The target, a DUF2199 domain-containing protein from Alphaproteobacteria: MRIERHHQRQEHGTDEHAALEEMASSVIRQGPVCAPDCERAKCQHCSRDCPYILQTLSSDPVAHPLEPKIAPLAFEIKKLGVFWPCWSCEGHNDQHNNLLKTPAVWFYASSVIHLRVLGESVADMVFENQLSSPWQLRLCFSDSDNASTTFSLEPVPNGREVTLCALQNDIARIAEQIEARVMRKAESLKGIV

The starting design, a 63-residue minibinder: MRLIDAFLAELDGLDEEGRETVGARFLRELADRWDPDRFDIDLRFEEDEDGRPSAVVSIRPRQ

Predicted complex (target, then binder):
Amino acid sequence: MRIERHHQRQEHGTDEHAALEEMASSVIRQGPVCAPDCERAKCQHCSRDCPYILQTLSSDPVAHPLEPKIAPLAFEIKKLGVFWPCWSCEGHNDQHNNLLKTPAVWFYASSVIHLRVLGESVADMVFENQLSSPWQLRLCFSDSDNASTTFSLEPVPNGREVTLCALQNDIARIAEQIEARVMRKAESLKGIV
Amino acid sequence: MRLIDAFLAELDGLDEEGRETVGARFLRELADRWDPDRFDIDLRFEEDEDGRPSAVVSIRPRQ
Repeated sequence: MRIERHHQRQEHGTDEHAALEEMASSVIRQGPVCAPDCERAKCQHCSRDCPYILQTLSSDPVAHPLEPKIAPLAFEIKKLGVFWPCWSCEGHNDQHNNLLKTPAVWFYASSVIHLRVLGESVADMVFENQLSSPWQLRLCFSDSDNASTTFSLEPVPNGREVTLCALQNDIARIAEQIEARVMRKAESLKGIV
Repeated sequence: MRLIDAFLAELDGLDEEGRETVGARFLRELADRWDPDRFDIDLRFEEDEDGRPSAVVSIRPRQ
């Protein structure tokens, strides 16, 4: 039986190159990152340490508050210009100080190539021993007409004991490096296609 | 998003065996876009809170 490959690099090289170019050129370098009408960003340099992120990056900060320790990562993912964060969590312990919920940023994306660049950029940090845990991309699909395909960046639940504090340090390290790493990875992958 | 949109369109109305067949093809196509020496990719079919089928793909760095 013949095995067929639908997405050979040669057949999709032009589309892949365009997506890599888009990712390299879409970083929000001027103007607000959190919201198009954010006047505070104009006055205080729009950056991941902005004190107003919690109020401006969330579309409904009362019902869906953005938590302080995840906010820098949600900001940097939004800043790449090709991802739209929709939910996040900084992680939580239970009443016995055991890890109950790992951190995550959930976001929309329109390109599998953009997701590859993001995932490889974070994975390079794992391979360089800069993170306490492996981090993964999850792609969640539903056949419901009302469901939106969402993606998440989150630690791997692999049975390894890891503290919430260690994972929150990973958040900070990813947020610090992800823009530069994404730009380098997109450039490197353009050379392959 | 052609790969993802095509996958979602093929899942509609399939039974468990059909979803596994389409899912296996989707995983092979997705894996062609990622370095297999650096990543593990797996697919699970789940039900959402409404009992509707959903699919979850995890893309993890190898060890």

The site combined a target strand, roughly W135 to F141, with the helical surface from V112 to F127 and nearby loops. The binder's second strand ran along that target strand, while the loop after its second helix lay against the helical surface. All structures and rankings here were computed, so they reflect predicted binding and no laboratory measurement. Each design added substitutions to the current lead, initially the starting binder, and was compared with it.

The first design was E29N+R38K+I59L. E29 had no steady contact, R38 formed salt bridges with target E120 and D124, and I59 paired its backbone with target L137 while packing against L139. It ranked far lower and could not be placed reliably on the target. Lysine keeps arginine's charge and leucine keeps isoleucine's greasiness, so shape may have mattered, but no single substitution could be blamed.

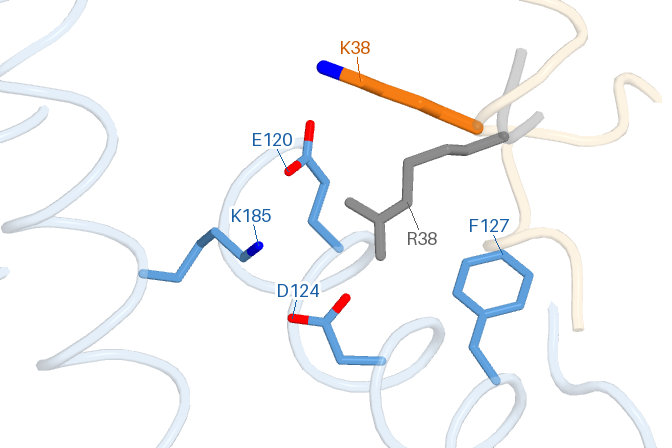
R38K laid onto the earlier pose, with the old side chain gray, the new one orange, and target E120, D124, F127 and K185 blue. The close-ups each come from a single predicted structure, whose polar contacts are dashed; a bond that most other predictions lack is treated as absent in the text.

W34D+S58D changed a loop tryptophan lying against target L115, R116, G119 and L137, and a serine that only grazed the target strand. This design also ranked far lower, with no dependable pose. Trading a broad aromatic ring for a small charged group probably removed useful packing, although S58D may have contributed.

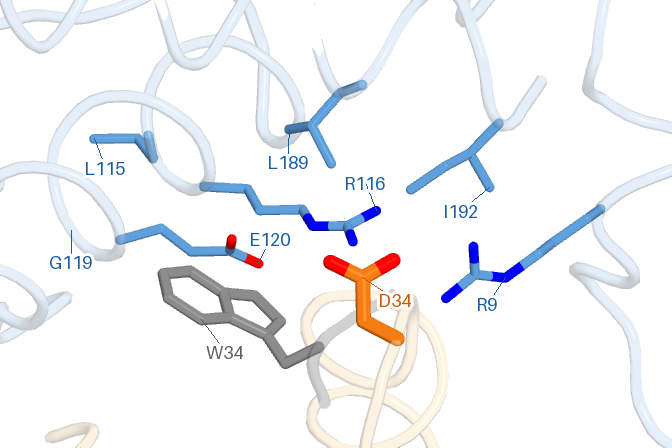
W34D laid onto the earlier pose, near target L115, R116, G119 and E120.

In F39T+P53H, the first-strand phenylalanine had rested on target E120 and A123, while the proline skimmed S142 and D143. The pair ranked lower, and its placement was uncertain. Threonine may have been too short to cover the helix as the ring had.

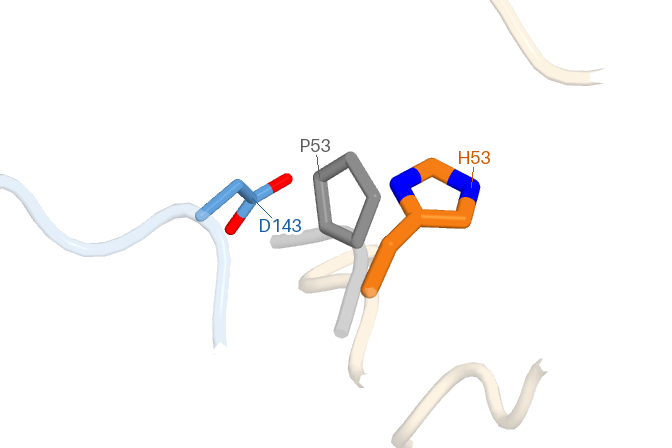
P53H beside target D143.

Next came S58A+P61E. S58 had little contact, whereas P61 sat against target V126, F127 and P134. The result ranked far lower, again without a trustworthy pose. A carboxylate would be expected to suit that nonpolar patch poorly, though it was not tested alone.

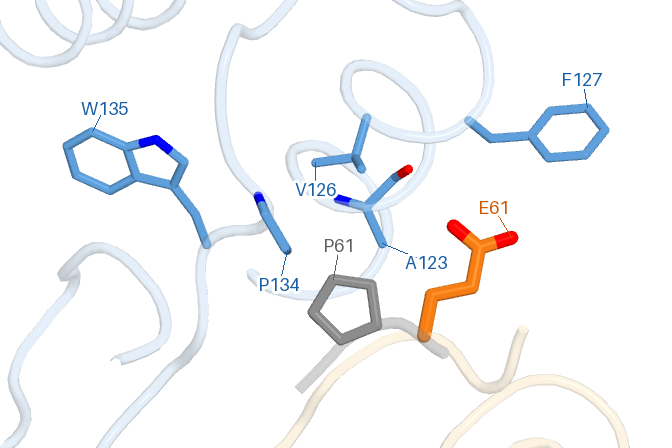
P61E with target A123, V126, F127, P134 and W135.

D42S+R52N replaced a first-strand aspartate with no steady contact and a second-strand arginine that leaned on target S144. It ranked higher and became the current lead. Neither new residue held a steady contact. Elsewhere, binder R60 gained a hydrogen bond to target Q136, and binder V57 lost its packing on target F141. These small shifts did not clearly explain the gain.

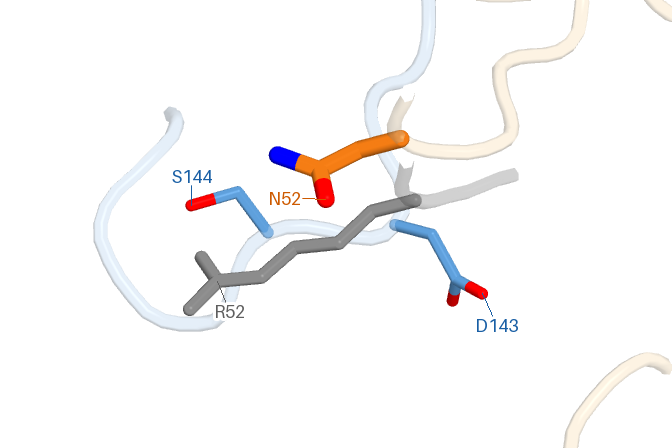
R52N near target D143 and S144.

I4V+D32A+R33G followed. In the first helix, I4 packed against target V112, F141 and F151. D32 brushed target R5, and R33 made a backbone hydrogen bond to target R116. The trio ranked higher and was carried forward. V4 kept only F141, A32 had no steady partner, and G33 preserved the backbone bond. Binder L30 now reached target V112, V57 regained target F141, and W34 exchanged target L137 for E120. Smaller side chains may have let the binder settle differently, but the credit could not be divided.

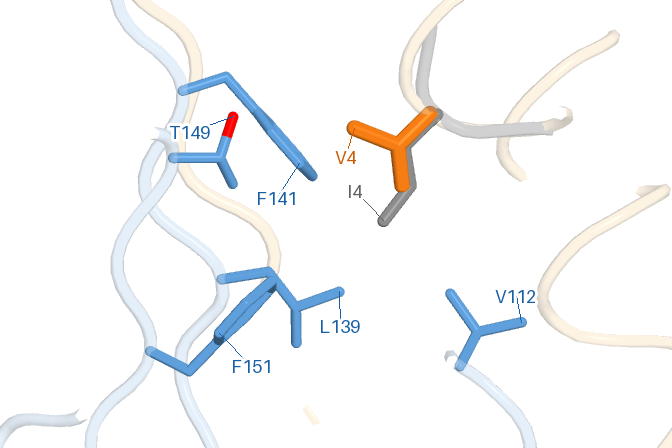
I4V among target V112, L139, F141, T149 and F151.

G33S+S58N changed that new glycine, still bonded to target R116, and the serine lightly touching target Q136 to R138. Ranking higher again, it took over as the current lead. S33 kept the backbone bond and also packed against R116, while N58 hydrogen-bonded to Q136. Binder L8 and L30 gained contacts around target F141 to D143, as binder F7 and A55 left F141. Both small polar side chains plausibly helped by engaging neighbors already within reach.

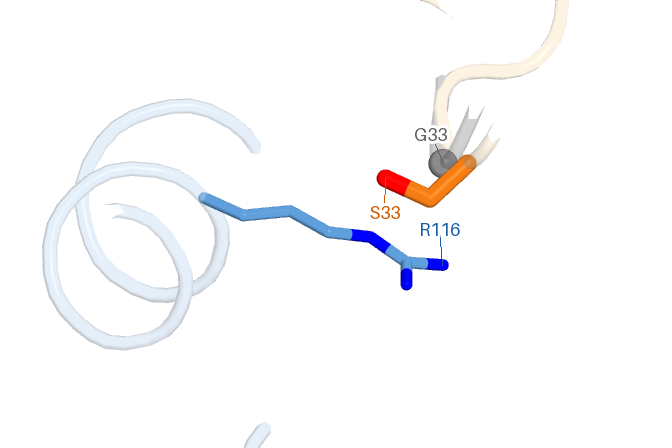
G33S next to target R116.

S54T altered a second-strand serine that made only glancing contact with target F141 and S142. This single substitution ranked higher, so it joined the current lead. T54 packed against target C140 and S142, and binder V57 picked up target L139. Threonine adds a methyl group and favors strand conformations, so it likely both filled space and steadied the paired strand.

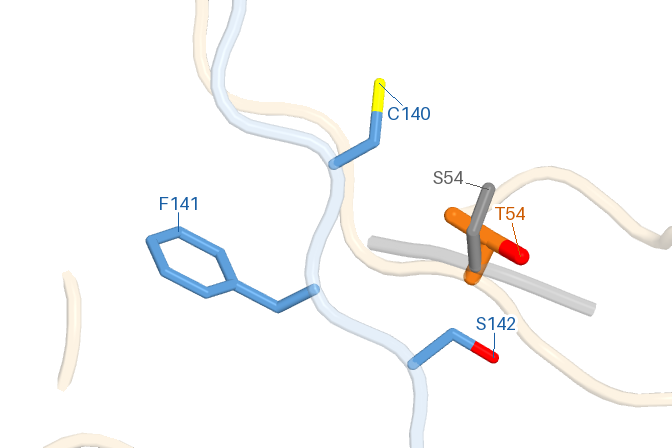
S54T alongside target C140, F141 and S142.

M1A+T54G shortened the binder's terminal methionine, which lay on target S110, S111 and F151, and the threonine against C140 and S142. The design ranked lower. A1 made a backbone bond to S110 but lost the packing, and G54 scarcely met the target. Both positions gave up contact surface, and glycine probably loosened the strand too.

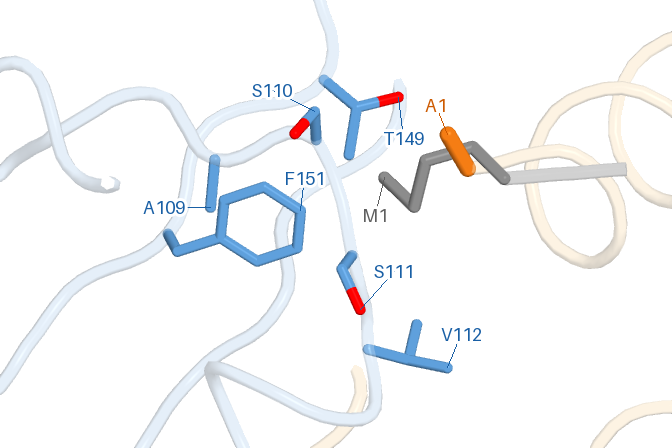
M1A near target S110, S111 and F151.

S33G was then tried alone, at a serine that packed against target R116 and bonded through its backbone to R9 and R116. It ranked lower. Glycine retained only the bond to R116, and binder D50 lost a hydrogen bond to target N146. This isolated a benefit of serine over glycine, probably from added contact and a less flexible loop.

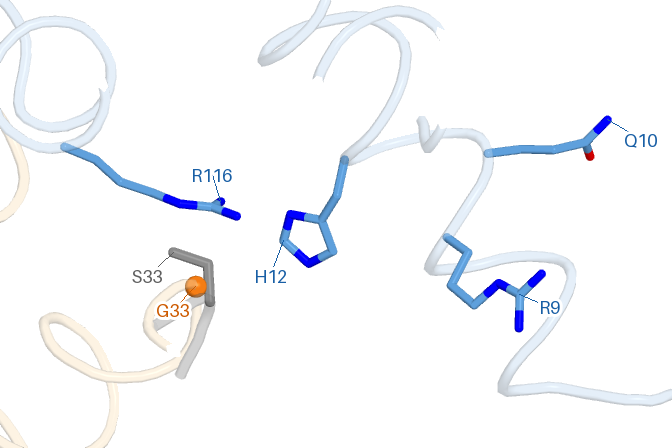
S33G with target R9, Q10, H12 and R116.

W34F+I41V+A55V involved the tryptophan on target R116, G119 and E120, plus two strand residues whose backbones paired with target I3 and F141, respectively. The combination ranked lower. F34 touched L115 and R116 but no longer G119 or E120, and V41 lost its bond to I3. V55 added packing on F141, while binder F26 and L30 lost theirs. The smaller ring, the lost pairing or crowding at F141 could each have been responsible.

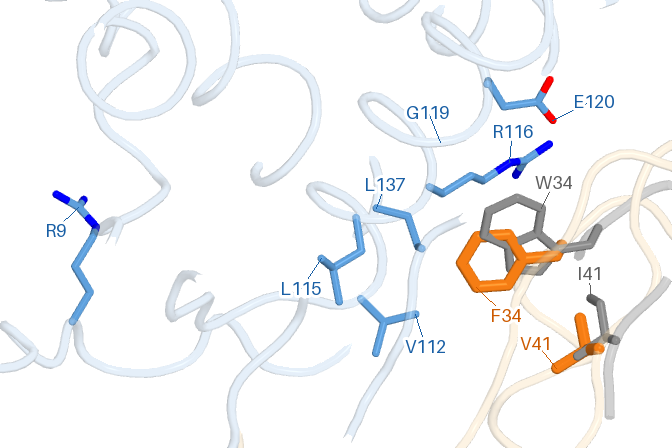
W34F+I41V, with target R9, V112, L115, R116, G119 and E120.

With M1H+V57I, the residues replaced were the methionine on target S110, S111 and F151 and the valine packed against L139 and F141. This one ranked far lower. The binder shifted, and H1 only skimmed target S110 and V112. I57 kept its backbone bond to L139 and its contact with F141, but no longer packed on L139. Histidine may have been too polar and rigid, or isoleucine too large.

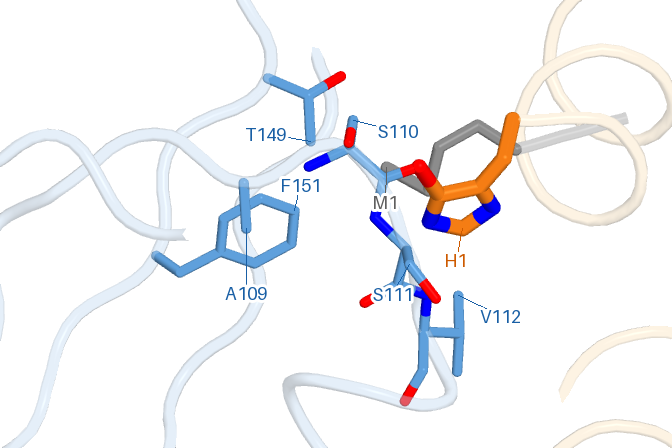
M1H near target S110, V112 and F151.

P53M+V57F changed the same valine, along with a proline at the edge of target F141 and S142. It too ranked far lower. M53 gained backbone bonding to target D143, yet F57 lost the packing on L139, and binder L27 came away from target M1, R2 and I3. Both larger residues at position 57 had now lost the same contact, suggesting a space sized for valine, although neither was tested alone.

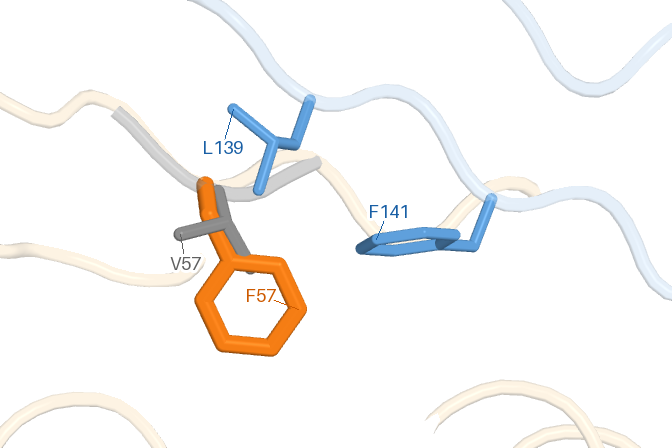
V57F beside target L139 and F141.

In F26I+P61M, the second-helix phenylalanine had packed on target F141, and the proline on V126 and F127. The design ranked far below the current lead. I26 had no steady contact, while M61 reached widely across target G119 to V126 and bonded to the backbone of W135. The pose moved, taking binder M1 off target S110 and F151, and binder L8 off F141. Methionine's new contacts may have come at the expense of the fit elsewhere.

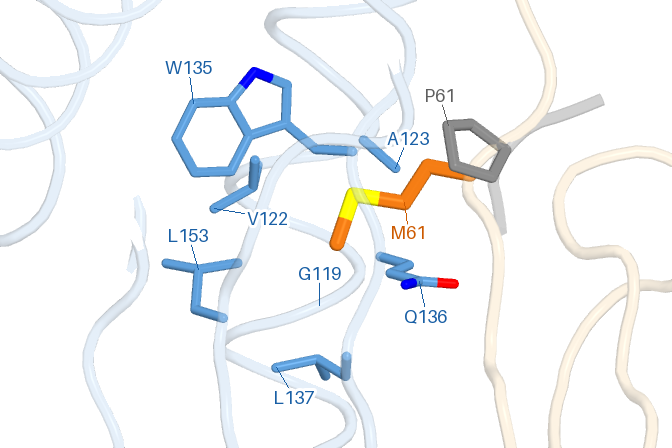
P61M among target G119, V122, A123, W135, Q136 and L137.

R62K changed an arginine near the binder's C-terminus that lay against target R5 despite their like charges. Lysine ranked lower. It left R5 and merely brushed target F127, and binder L27 lost the target's N-terminal residues. Arginines can stack through their flat guanidinium groups, which might explain why conserving the charge was not enough.

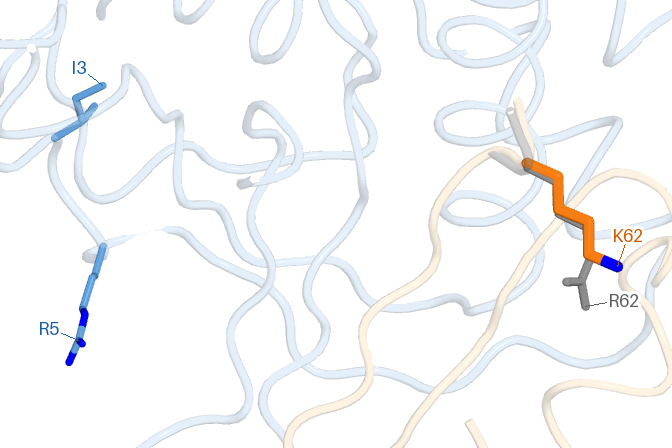
R62K with target I3 and R5.

I59E, on its own, replaced the isoleucine that paired with target L137 and packed against L139. It ranked far lower, and no reliable pose emerged. The likely cause was a charge forced against hydrophobic side chains, where it would shed water without finding a good partner.

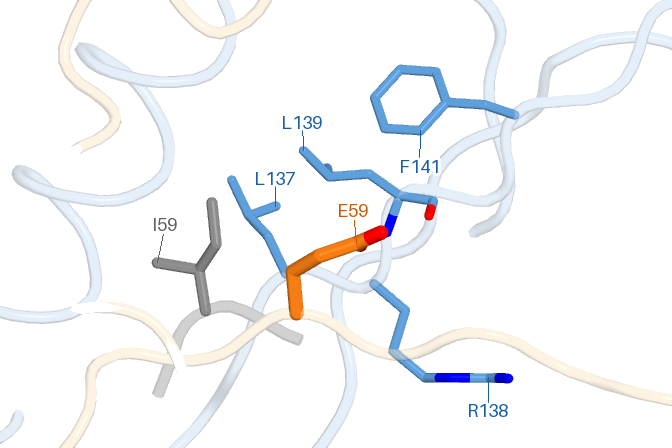
I59E laid onto the earlier pose, by target L137, R138, L139 and F141.

R28Q+A31M altered two second-helix residues that both rested on target I3. Together they ranked far lower. Neither replacement kept a steady contact, and binder L27 lost target M1 and R2. Methionine may have crowded out the target's N-terminal segment, or glutamine may have supported it less well than the longer arginine.

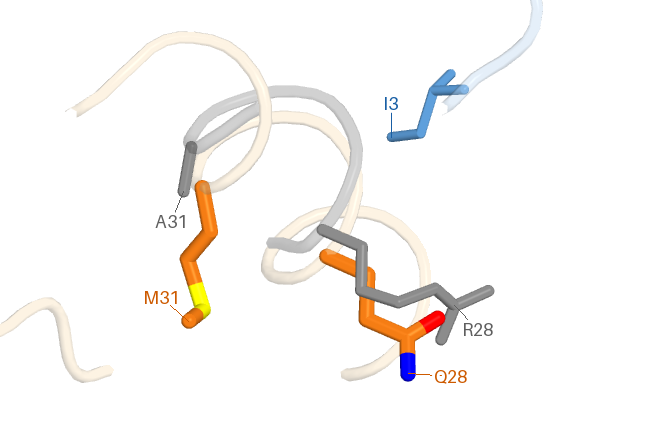
R28Q+A31M around target I3.

E46Q neutralized a first-strand glutamate at the fringe of target R138. The design ranked lower. Q46 had no steady contact, and although binder N58 gained a hydrogen bond to R138, binder T54 lost target C140 and D50 lost target N146. A loose attraction between the opposite charges may have helped position the binder.

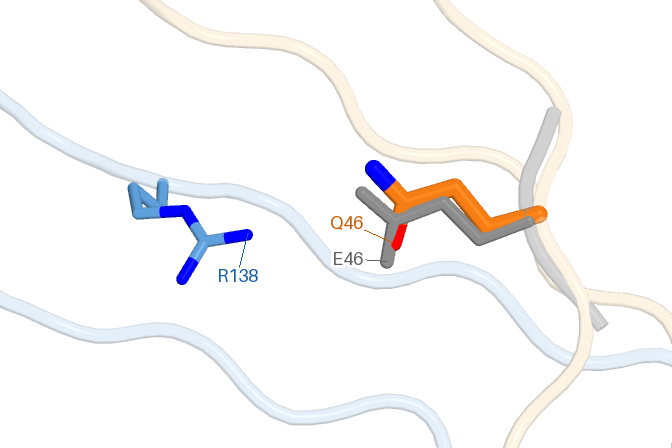
E46Q near target R138.

The best design overall was therefore the lead established by S54T, carrying I4V+D32A+R33S+D42S+R52N+S54T+S58N. It ranked far higher than the start, and its interface was predicted with confidence.

Its sequence: MRLVDAFLAELDGLDEEGRETVGARFLRELAASWDPDRFDISLRFEEDEDGNPTAVVNIRPRQ

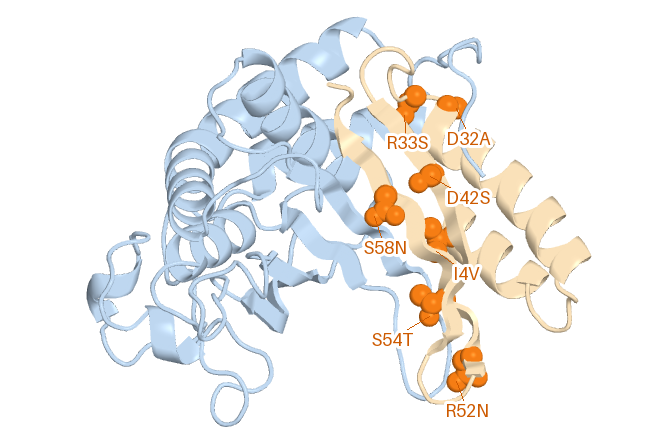
The whole final complex, with the target pale blue, the binder pale orange, and side chains that differ from the start as orange spheres.

For this target, the predictions favored a binder strand whose backbone paired with target L137, L139 and F141 through positions 59, 57 and 55. Position 59 needed a hydrophobic side chain, with isoleucine the best seen. Valine appeared to suit 57, and threonine beat serine at 54. Binder V4, L8, F26 and L30 surrounded target F141, with binder M1 against nearby F151.

Along the target's helical surface, the favored binder had serine at 33, large aromatics at 34 and 39, arginine at 38 facing target D124, and proline at 61. It also held the target's N-terminal segment with L27, R28, a small A31 and backbone pairing through I41 and L43. Apart from S33, these preferences rested on modelled contacts or combined substitutions, so they were less certain.

The predictions argued against charge at 59, glycine at 33, lysine at 62 and neutralizing E46. More tentatively, they disfavored acids at 34 and 61, bulk at 31 and 57, and shortening M1. Even conservative substitutions often ranked lower, and new contacts at one position did not rescue designs that lost their fit elsewhere.